# Shaping a minibinder against a DUF4262 protein

The surface this binder covered was a mix of helices, loops and a little strand on a DUF4262 domain-containing protein from Alphaproteobacteria. It offered aromatic and aliphatic side chains alongside histidines and acidic residues.

Target sequence: MPHQTPKSMTDELGAWNNGAGIPLETWTECEGNYRLAVGYAALLWPRFEAVGKYILVEGVSKENIEGFENQAGSTPKGVEWVLNHWHLADLHIHDDDNLSADKLLFVGNIVKEMWEAKLQTQFPDRPCTVEFYVPDDPEELWEYQVSFWQTAWDADEQE

Starting binder, 65 residues: FPAVSSWEQVKALSARDRVNFAALYYGQELFDAFRRGEMTEYQRKLFDRILRAYGLTEDDVDAAR

Predicted starting complex, target first:
Amino acid sequence: MPHQTPKSMTDELGAWNNGAGIPLETWTECEGNYRLAVGYAALLWPRFEAVGKYILVEGVSKENIEGFENQAGSTPKGVEWVLNHWHLADLHIHDDDNLSADKLLFVGNIVKEMWEAKLQTQFPDRPCTVEFYVPDDPEELWEYQVSFWQTAWDADEQE
Amino acid sequence: FPAVSSWEQVKALSARDRVNFAALYYGQELFDAFRRGEMTEYQRKLFDRILRAYGLTEDDVDAAR
């Protein structure tokens, strides 16, 4: 089942074309621009990196890797989880007025699907688990996040 | 702070440990800029979002270091 257009956008899309409405694709053609198209494509289809035993988002510094490795009780799963996570609300720090749970659910589910496919493409022999964390209270808008880790690390978890 | 491997584990940390976790993840310079009172507009917005996401106050950050 394809993802449904967020309900919070219904009035906006419906007002176009003298109230007949437009689909999301047409809205994007009218409201978007090529610079954002490049930015969103890179977000949805990023280049992940193998760094030592880890698979990480691009550009993680050695300092950050060592910082989390050096915590007491550190595990490879924990290191990958923390270094690969991002809070979806951080994407547009100046656009809180348009932030909503249904948009975060839409974007987060798509990012999870795209990253699953991209990781499988780049690292077919090193399966990853991609998590889209959805808070119990859907209005905790800052808690929606995506991360991933190599599935093998689940067996190495310290506890 | 103790090592974590999930957002739920981060939420279970003490306020002091959540401050230290966020500082390591987002960069110590952001938190140092707060302490100096010299944050840029971008740093201020990011810092405020971090506080909200981690359930922290400015006093929590001051108390943690």

The binder's N-terminal loop lay along target residues 71 to 77, and its helix 1 met Trp81, Tyr133 and Glu143. Helix 2 covered the target's Phe68, Val82 and His85, while helix 4 reached Ile93, Asp96 and Trp142.

All structures and binding outcomes here were computed, not measured in a lab. Each design was built from and compared with the best one so far, called the reference.

## 1. Ser5 to Thr and Lys11 to His

Following Ser5 to Thr and Lys11 to His, predicted affinity for the target decreased relative to the start. In helix 1, Lys11 had formed a salt bridge with target Glu143 and a hydrogen bond to Tyr133, whereas histidine only grazed Glu143. Loop residue 5 shifted from target Lys77 to Gly78. The lost polar contacts may have mattered, but neither change was tested alone.

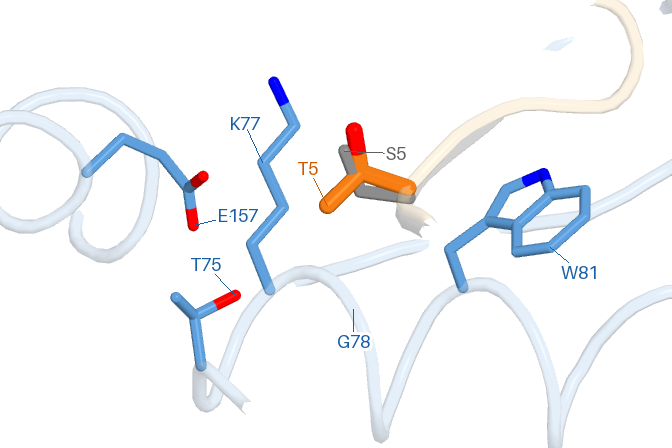
Ser5 to Thr, with the old side chain in gray, the new one in orange, and target residues including Lys77, Gly78 and Trp81 in blue. In every panel, a dashed line is a polar contact in that particular model; some don't hold up in repeat predictions, and the text doesn't count them.

## 2. Phe1 to Tyr and Phe21 to Leu

Computed affinity after Phe1 to Tyr and Phe21 to Leu was about unchanged, so the start remained the reference. The N-terminal tyrosine kept contact with target Gln71 but left Phe68. In helix 2, Phe21 had rested against target Phe68, Trp81 and Val82, while the smaller leucine merely brushed Phe68. Binder Trp7 picked up Trp81, perhaps compensating.

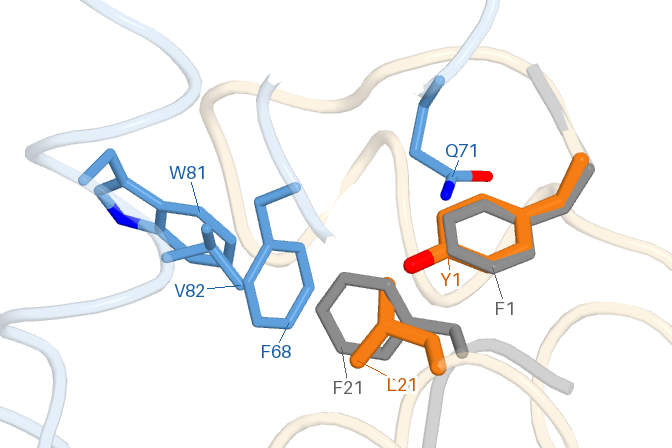
Phe1 to Tyr and Phe21 to Leu beside target Phe68, Gln71, Trp81 and Val82.

## 3. Phe1 to Met and Phe21 to Tyr

Phe1 to Met with Phe21 to Tyr was evaluated for its effect on binding, and the prediction was neutral. Met1 likewise kept target Gln71 and gave up Phe68. Tyr21 held an aromatic ring against target Phe68 and Val82, and Trp81 again passed to binder Trp7. Neither phenylalanine seemed indispensable, though the changes were not kept.

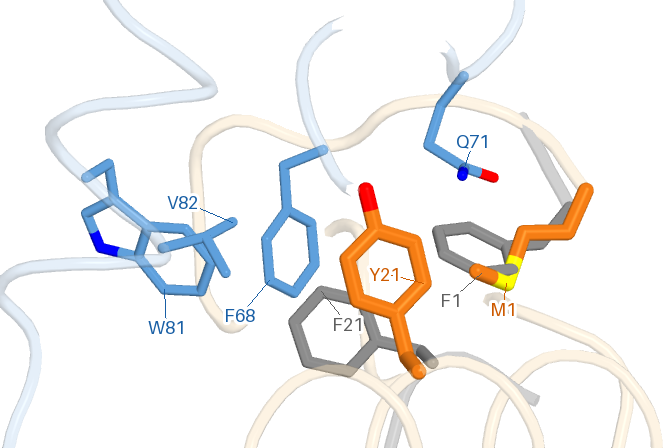
Phe21 to Tyr and Phe1 to Met with target Phe68, Gln71, Trp81 and Val82.

## 4. Leu24 to Ile and Tyr42 to Trp

Leu24 to Ile with Tyr42 to Trp was expected to weaken the complex and was dropped. Ile24, in helix 2, stayed against target Gly67 and Phe68 and added a backbone hydrogen bond to Asn64. Trp42, in helix 4, met target Ile93 as tyrosine had. These contacts did not explain the loss, although a β-branched residue such as isoleucine generally suits a helix less well than leucine.

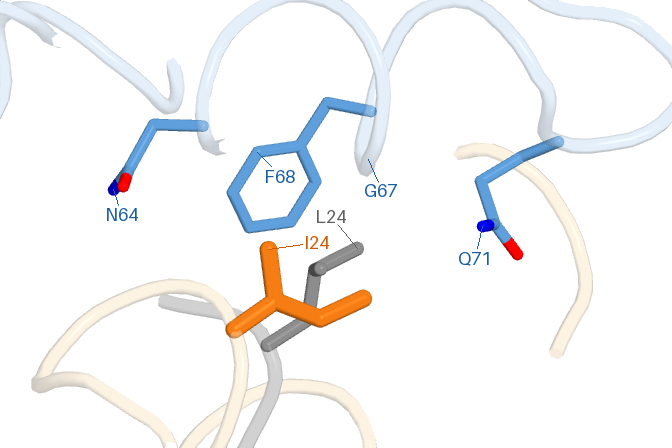
Leu24 to Ile near target Asn64, Gly67, Phe68 and Gln71.

## 5. Pro2 to Ser and Lys45 to Arg

The modeled complex suggested that Pro2 to Ser with Lys45 to Arg did not appreciably change binding. Loop residue 2 hardly reached target Ala72 in either form. In helix 4, Arg45 preserved lysine's contacts with target Ile93 and His94 and added a hydrogen bond to His94. Surface hydrogen bonds compete with water, which may be why this one brought no evident gain. The reference stood.

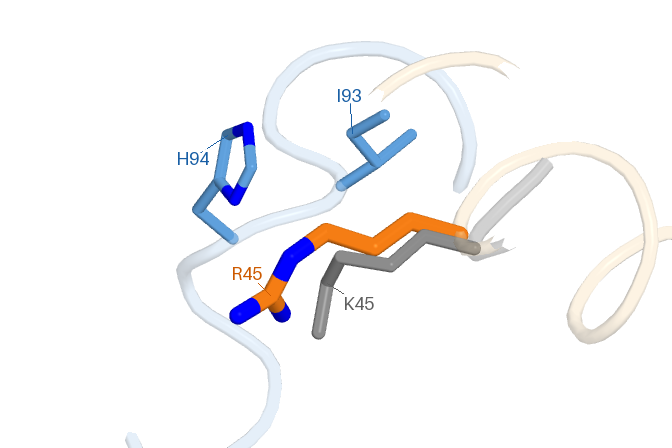
Lys45 to Arg next to target Ile93 and His94.

## 6. Trp7 to Tyr and Leu24 to Val

With Trp7 to Tyr and Leu24 to Val, predicted binding suffered. Trp7 in helix 1 had spanned target His87, Tyr133, Glu143 and Gln145, and the smaller ring no longer reached His87. Val24 still met target Gly67 and Phe68, but binder Tyr26 lost its hydrogen bond to Asp90. Reduced aromatic coverage, another β-branched residue at 24, or both could have been responsible.

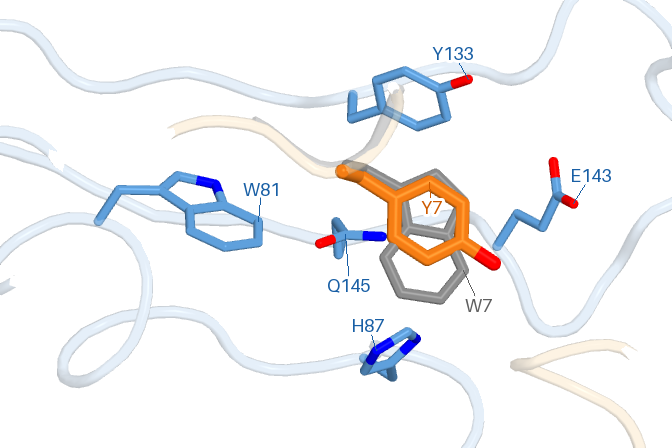
Trp7 to Tyr among target Trp81, His87, Tyr133, Glu143 and Gln145.

## 7. Leu24 to Arg and Tyr25 to Phe

Following Leu24 to Arg and Tyr25 to Phe, predicted affinity increased, and this design became the reference. Arg24 retained the packing against target Gly67 and Phe68 and added a hydrogen bond to the Gly67 backbone, a double role suited to its long stem and polar tip.

Phe25 gave up tyrosine's hydrogen bond to the target His85 backbone but stayed against Phe68, Val82 and His85. That largely nonpolar patch may prefer a plain ring, though the credit could not be divided between the two changes.

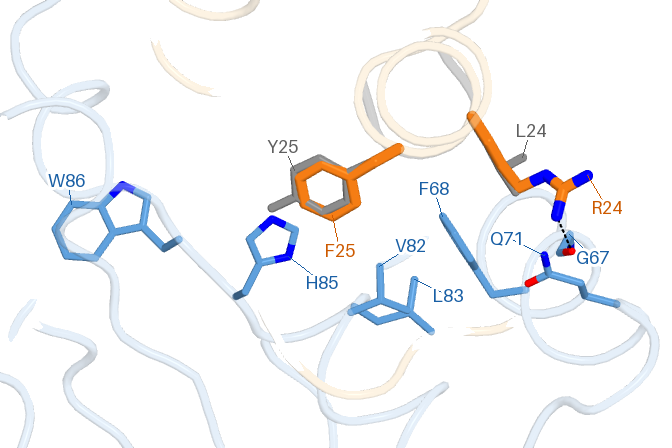
Tyr25 to Phe and Leu24 to Arg with target Gly67, Phe68, Val82 and His85.

## 8. Lys45 to Asn and Arg52 to Tyr

Computed affinity after Lys45 to Asn and Arg52 to Tyr was reduced. Lys45 had only skimmed target Ile93 in the new reference, whereas Asn45 touched and hydrogen-bonded to His94. Residue 52 lay against target Trp142 either way, so the contacts offered no clear cause. The pair did remove two positive charges from helix 4, which faced an acidic part of the target.

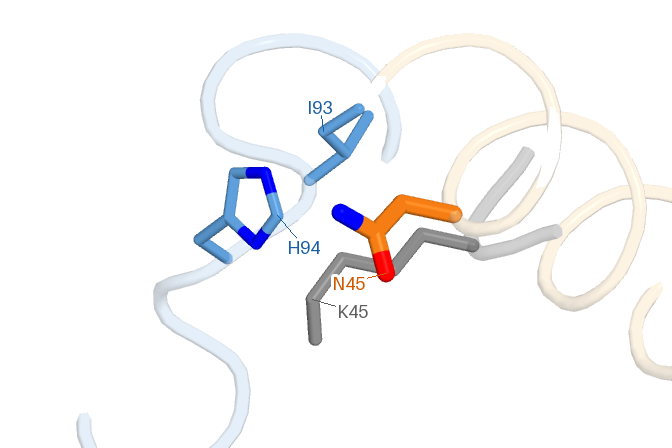
Lys45 to Asn beside target Ile93 and His94.

## 9. Ala3 to Leu and Arg49 to Lys

Ala3 to Leu with Arg49 to Lys was evaluated, and the predicted effect on binding was unfavorable. The bulkier loop residue traded target Gln71 and Gly73 for Ser74. In helix 4, Lys49 kept the salt bridge to target Asp96 and hydrogen bonds to the Ala89 and His92 backbones, but lost the bond to Ile93 and the packing against Ala89. Lysine may have been an incomplete substitute for arginine's broad guanidinium group, or leucine too large for the loop.

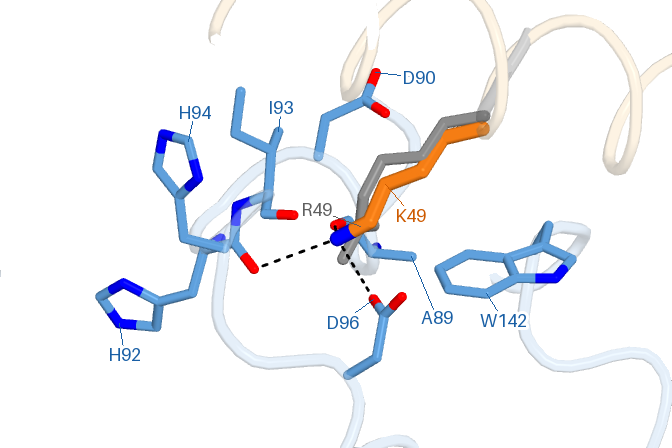
Arg49 to Lys among target Ala89, His92, Ile93, Asp96 and Trp142.

## 10. Leu46 to Arg and Arg52 to Leu

The modeled complex suggested that Leu46 to Arg with Arg52 to Leu tightened binding, and both helix 4 changes were carried forward. Leu46 had grazed target Ile93, and Arg46 made no consistent contact. Leu52 leaned on target Trp142 as arginine had. Elsewhere, binder Arg49 gained a salt bridge to target Asp90 as Tyr26 lost its bond there, and binder Tyr54 gained a hydrogen bond to target His85. The benefit may therefore have been indirect.

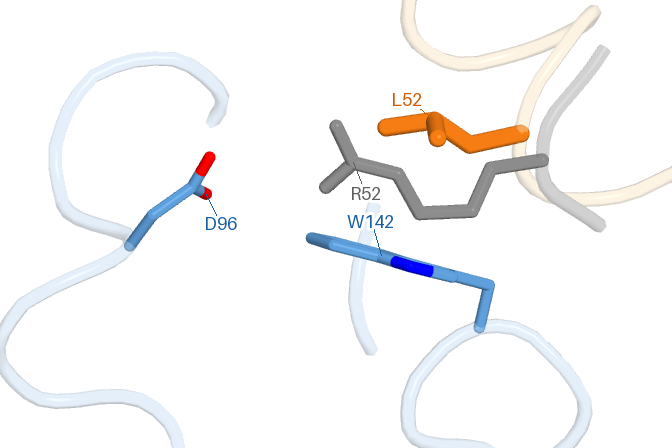
Arg52 to Leu near target Asp96 and Trp142.

## 11. Leu52 to Arg

When Leu52 was changed back to Arg, predicted binding was essentially unaffected, and leucine stayed in the reference. Both side chains offered an aliphatic surface to target Trp142. This lone reversal pointed to Arg46 as the likelier source of the previous gain, possibly through longer-range attraction to the target's acidic residues.

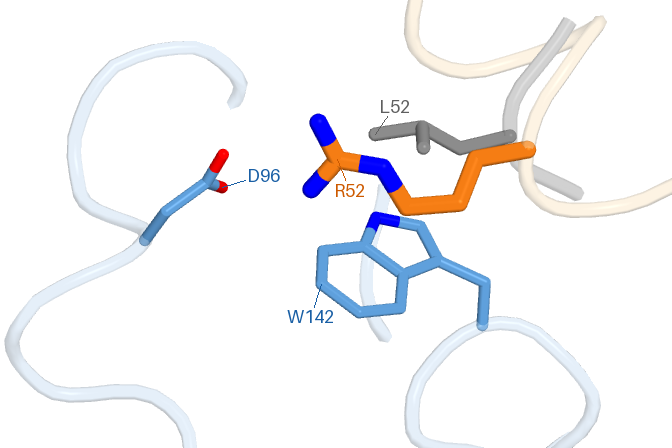
Leu52 to Arg near target Asp96 and Trp142.

## 12. Val4 to Asn and Phe25 to Met

Following Val4 to Asn and Phe25 to Met, predicted affinity decreased sharply. Phe25 had fitted against target Phe68, Val82, Leu83 and His85, and the flexible methionine lost Leu83. Loop residue Val4 had lightly touched target Gly78, Trp81 and Val82, whereas asparagine missed Val82 and put a polar amide beside a greasy surface. Binder Arg49 also lost its bridge to Asp90. Both changes plausibly eroded the same hydrophobic patch.

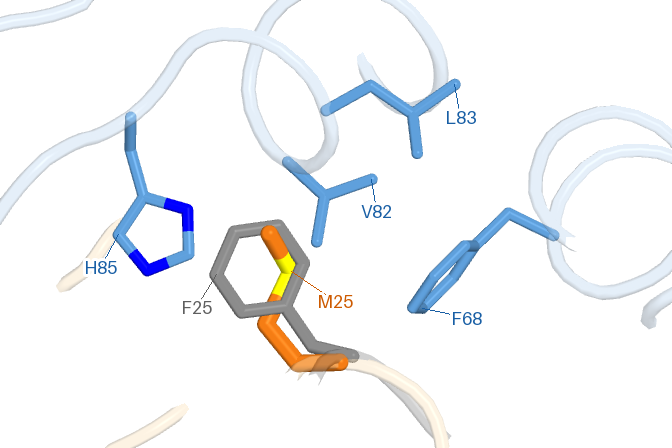
Phe25 to Met with target Phe68, Val82, Leu83 and His85.

## 13. Val4 to Ala and Arg49 to Gln

Modeled affinity after Val4 to Ala and Arg49 to Gln was reduced. Gln49 still rested on target Ile93 and Trp142, but lacked arginine's salt bridges to Asp90 and Asp96 and its hydrogen bonds to the Ala89 and Ile93 backbones. Losing that network seemed a likely cause, although Ala4 also gave up a faint contact with target Val82.

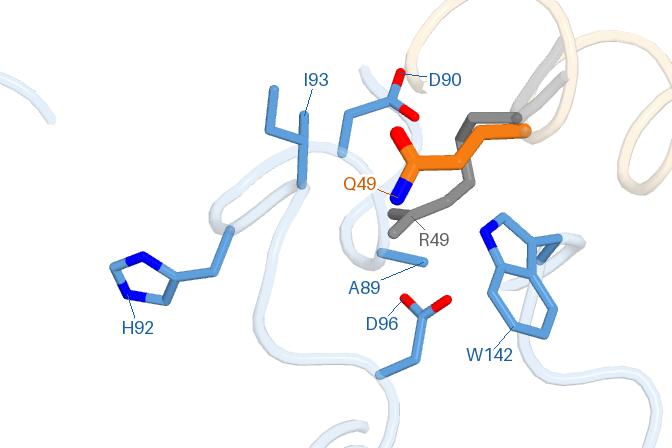
Arg49 to Gln among target Ala89, Asp90, Ile93, Asp96 and Trp142.

## 14. Phe1 to Gly

Phe1 to Gly was evaluated on its own, and the binding prediction was favorable, making this the reference. Removing the ring ended its packing against target Phe68 and Gln71, while the backbone hydrogen bond to Gln71 survived. No new contact accounted for the gain. A more flexible terminus may simply have settled more easily.

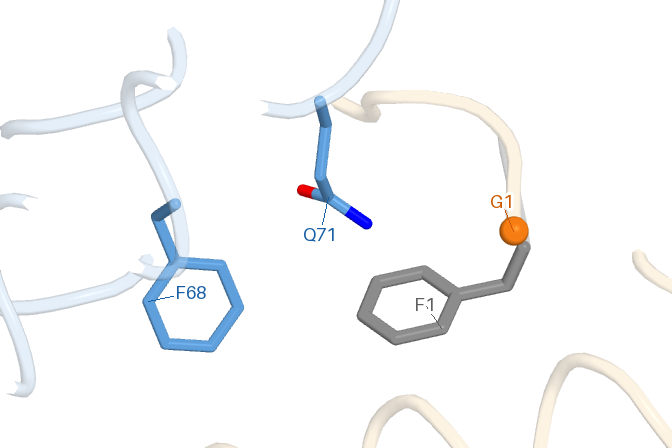
Phe1 to Gly beside target Phe68 and Gln71.

## 15. Val10 to Leu and Lys11 to Met

Val10 to Leu with Lys11 to Met was expected to leave the complex about as strong as before, and was not adopted. Leu10 met target Trp81 as valine had. Met11 lost the salt bridge to target Glu143, but binder Trp7 gained a hydrogen bond to that residue and Tyr54 gained one to target His87. The bridge thus appeared replaceable, at least in this setting.

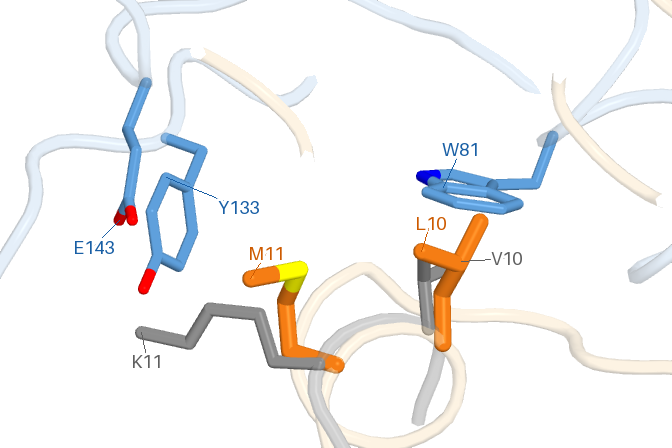
Lys11 to Met and Val10 to Leu with target Trp81, Tyr133 and Glu143.

## 16. Lys11 to Asn and Arg49 to Tyr

The modeled complex suggested that Lys11 to Asn with Arg49 to Tyr loosened binding. Asn11 scarcely reached target Glu143, lysine's former partner. Tyr49 kept the bond to the target Ile93 backbone, lost the one to Ala89, and replaced the Asp96 salt bridge with a hydrogen bond. Giving up both charge pairs may have cost more than neutral groups could recover.

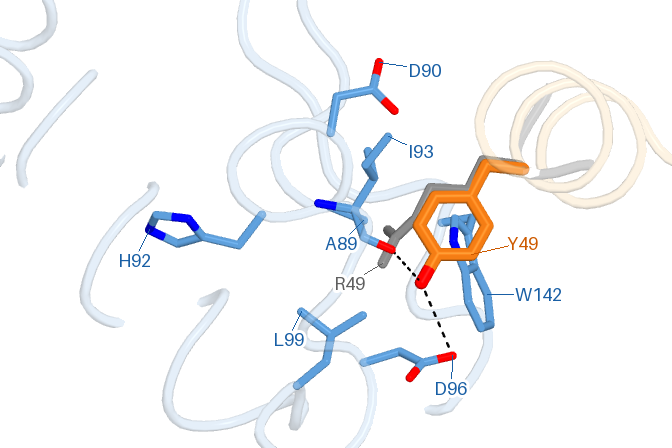
Arg49 to Tyr among target Ala89, Ile93, Asp96 and Trp142.

## 17. Ala3 to Ile and Phe21 to Tyr

With Ala3 to Ile and Phe21 to Tyr, predicted binding suffered. Residue 3 moved from target Gly73 and Ser74 to Thr75, and binder Gly1 lost its backbone bond to Gln71. Tyr21 kept target Phe68 and Val82 while exchanging His85 for Trp81. Since Tyr21 had been tolerated in design 3, bulk at position 3 was the stronger suspect, though it was never isolated.

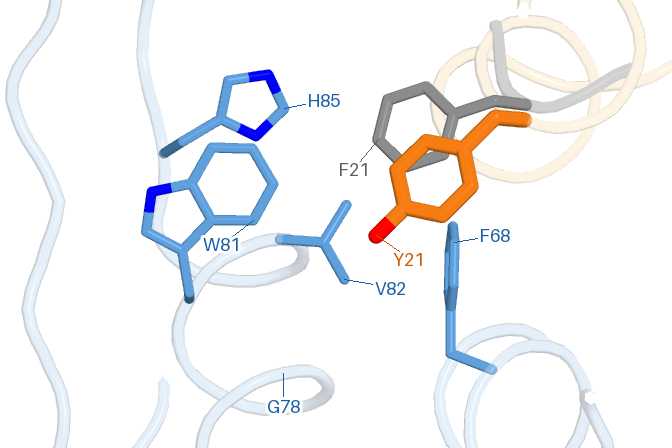
Phe21 to Tyr with target Phe68, Trp81, Val82 and His85.

## The best design and what the target wants

Design 14 was the best overall, with predicted binding far better than the start. It carried Phe1 to Gly, Leu24 to Arg, Tyr25 to Phe, Leu46 to Arg and Arg52 to Leu, and its interface was modeled with confidence.

Final sequence: GPAVSSWEQVKALSARDRVNFAARFYGQELFDAFRRGEMTEYQRKRFDRILLAYGLTEDDVDAAR

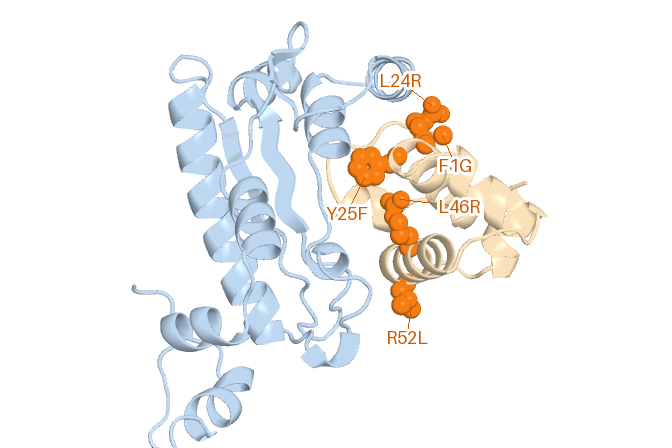
The whole final complex, with the target in pale blue, the binder in pale orange, and side chains that differ from the start as orange spheres.

The predictions favored a hydrophobic center on helix 2, with binder Phe25 against target Phe68, Val82, Leu83 and His85, and the more tolerant Phe21 alongside. At its edge, Arg24 combined packing with a hydrogen bond to the target Gly67 backbone. On helix 1, they favored the broad Trp7 ring across target His87, Tyr133, Glu143 and Gln145, and an aliphatic residue at 10 against Trp81.

On helix 4, they favored positive charge. Arg49 tied together target Asp96 and the nearby backbone, and Arg46 lay against Ile93 in the final model. Either leucine or arginine at 52 served to cover target Trp142. The N-terminal loop did best with Gly1, a small Ala3 and a nonpolar Val4.

The predictions argued against bulk at binder position 3, a smaller or polar residue at 4, a smaller ring at 7, β-branching at 24, methionine at 25, and lysine, glutamine or tyrosine at 49. Each of those cautions came from paired changes, so the firmest were those that recurred, above all keeping arginine at 49.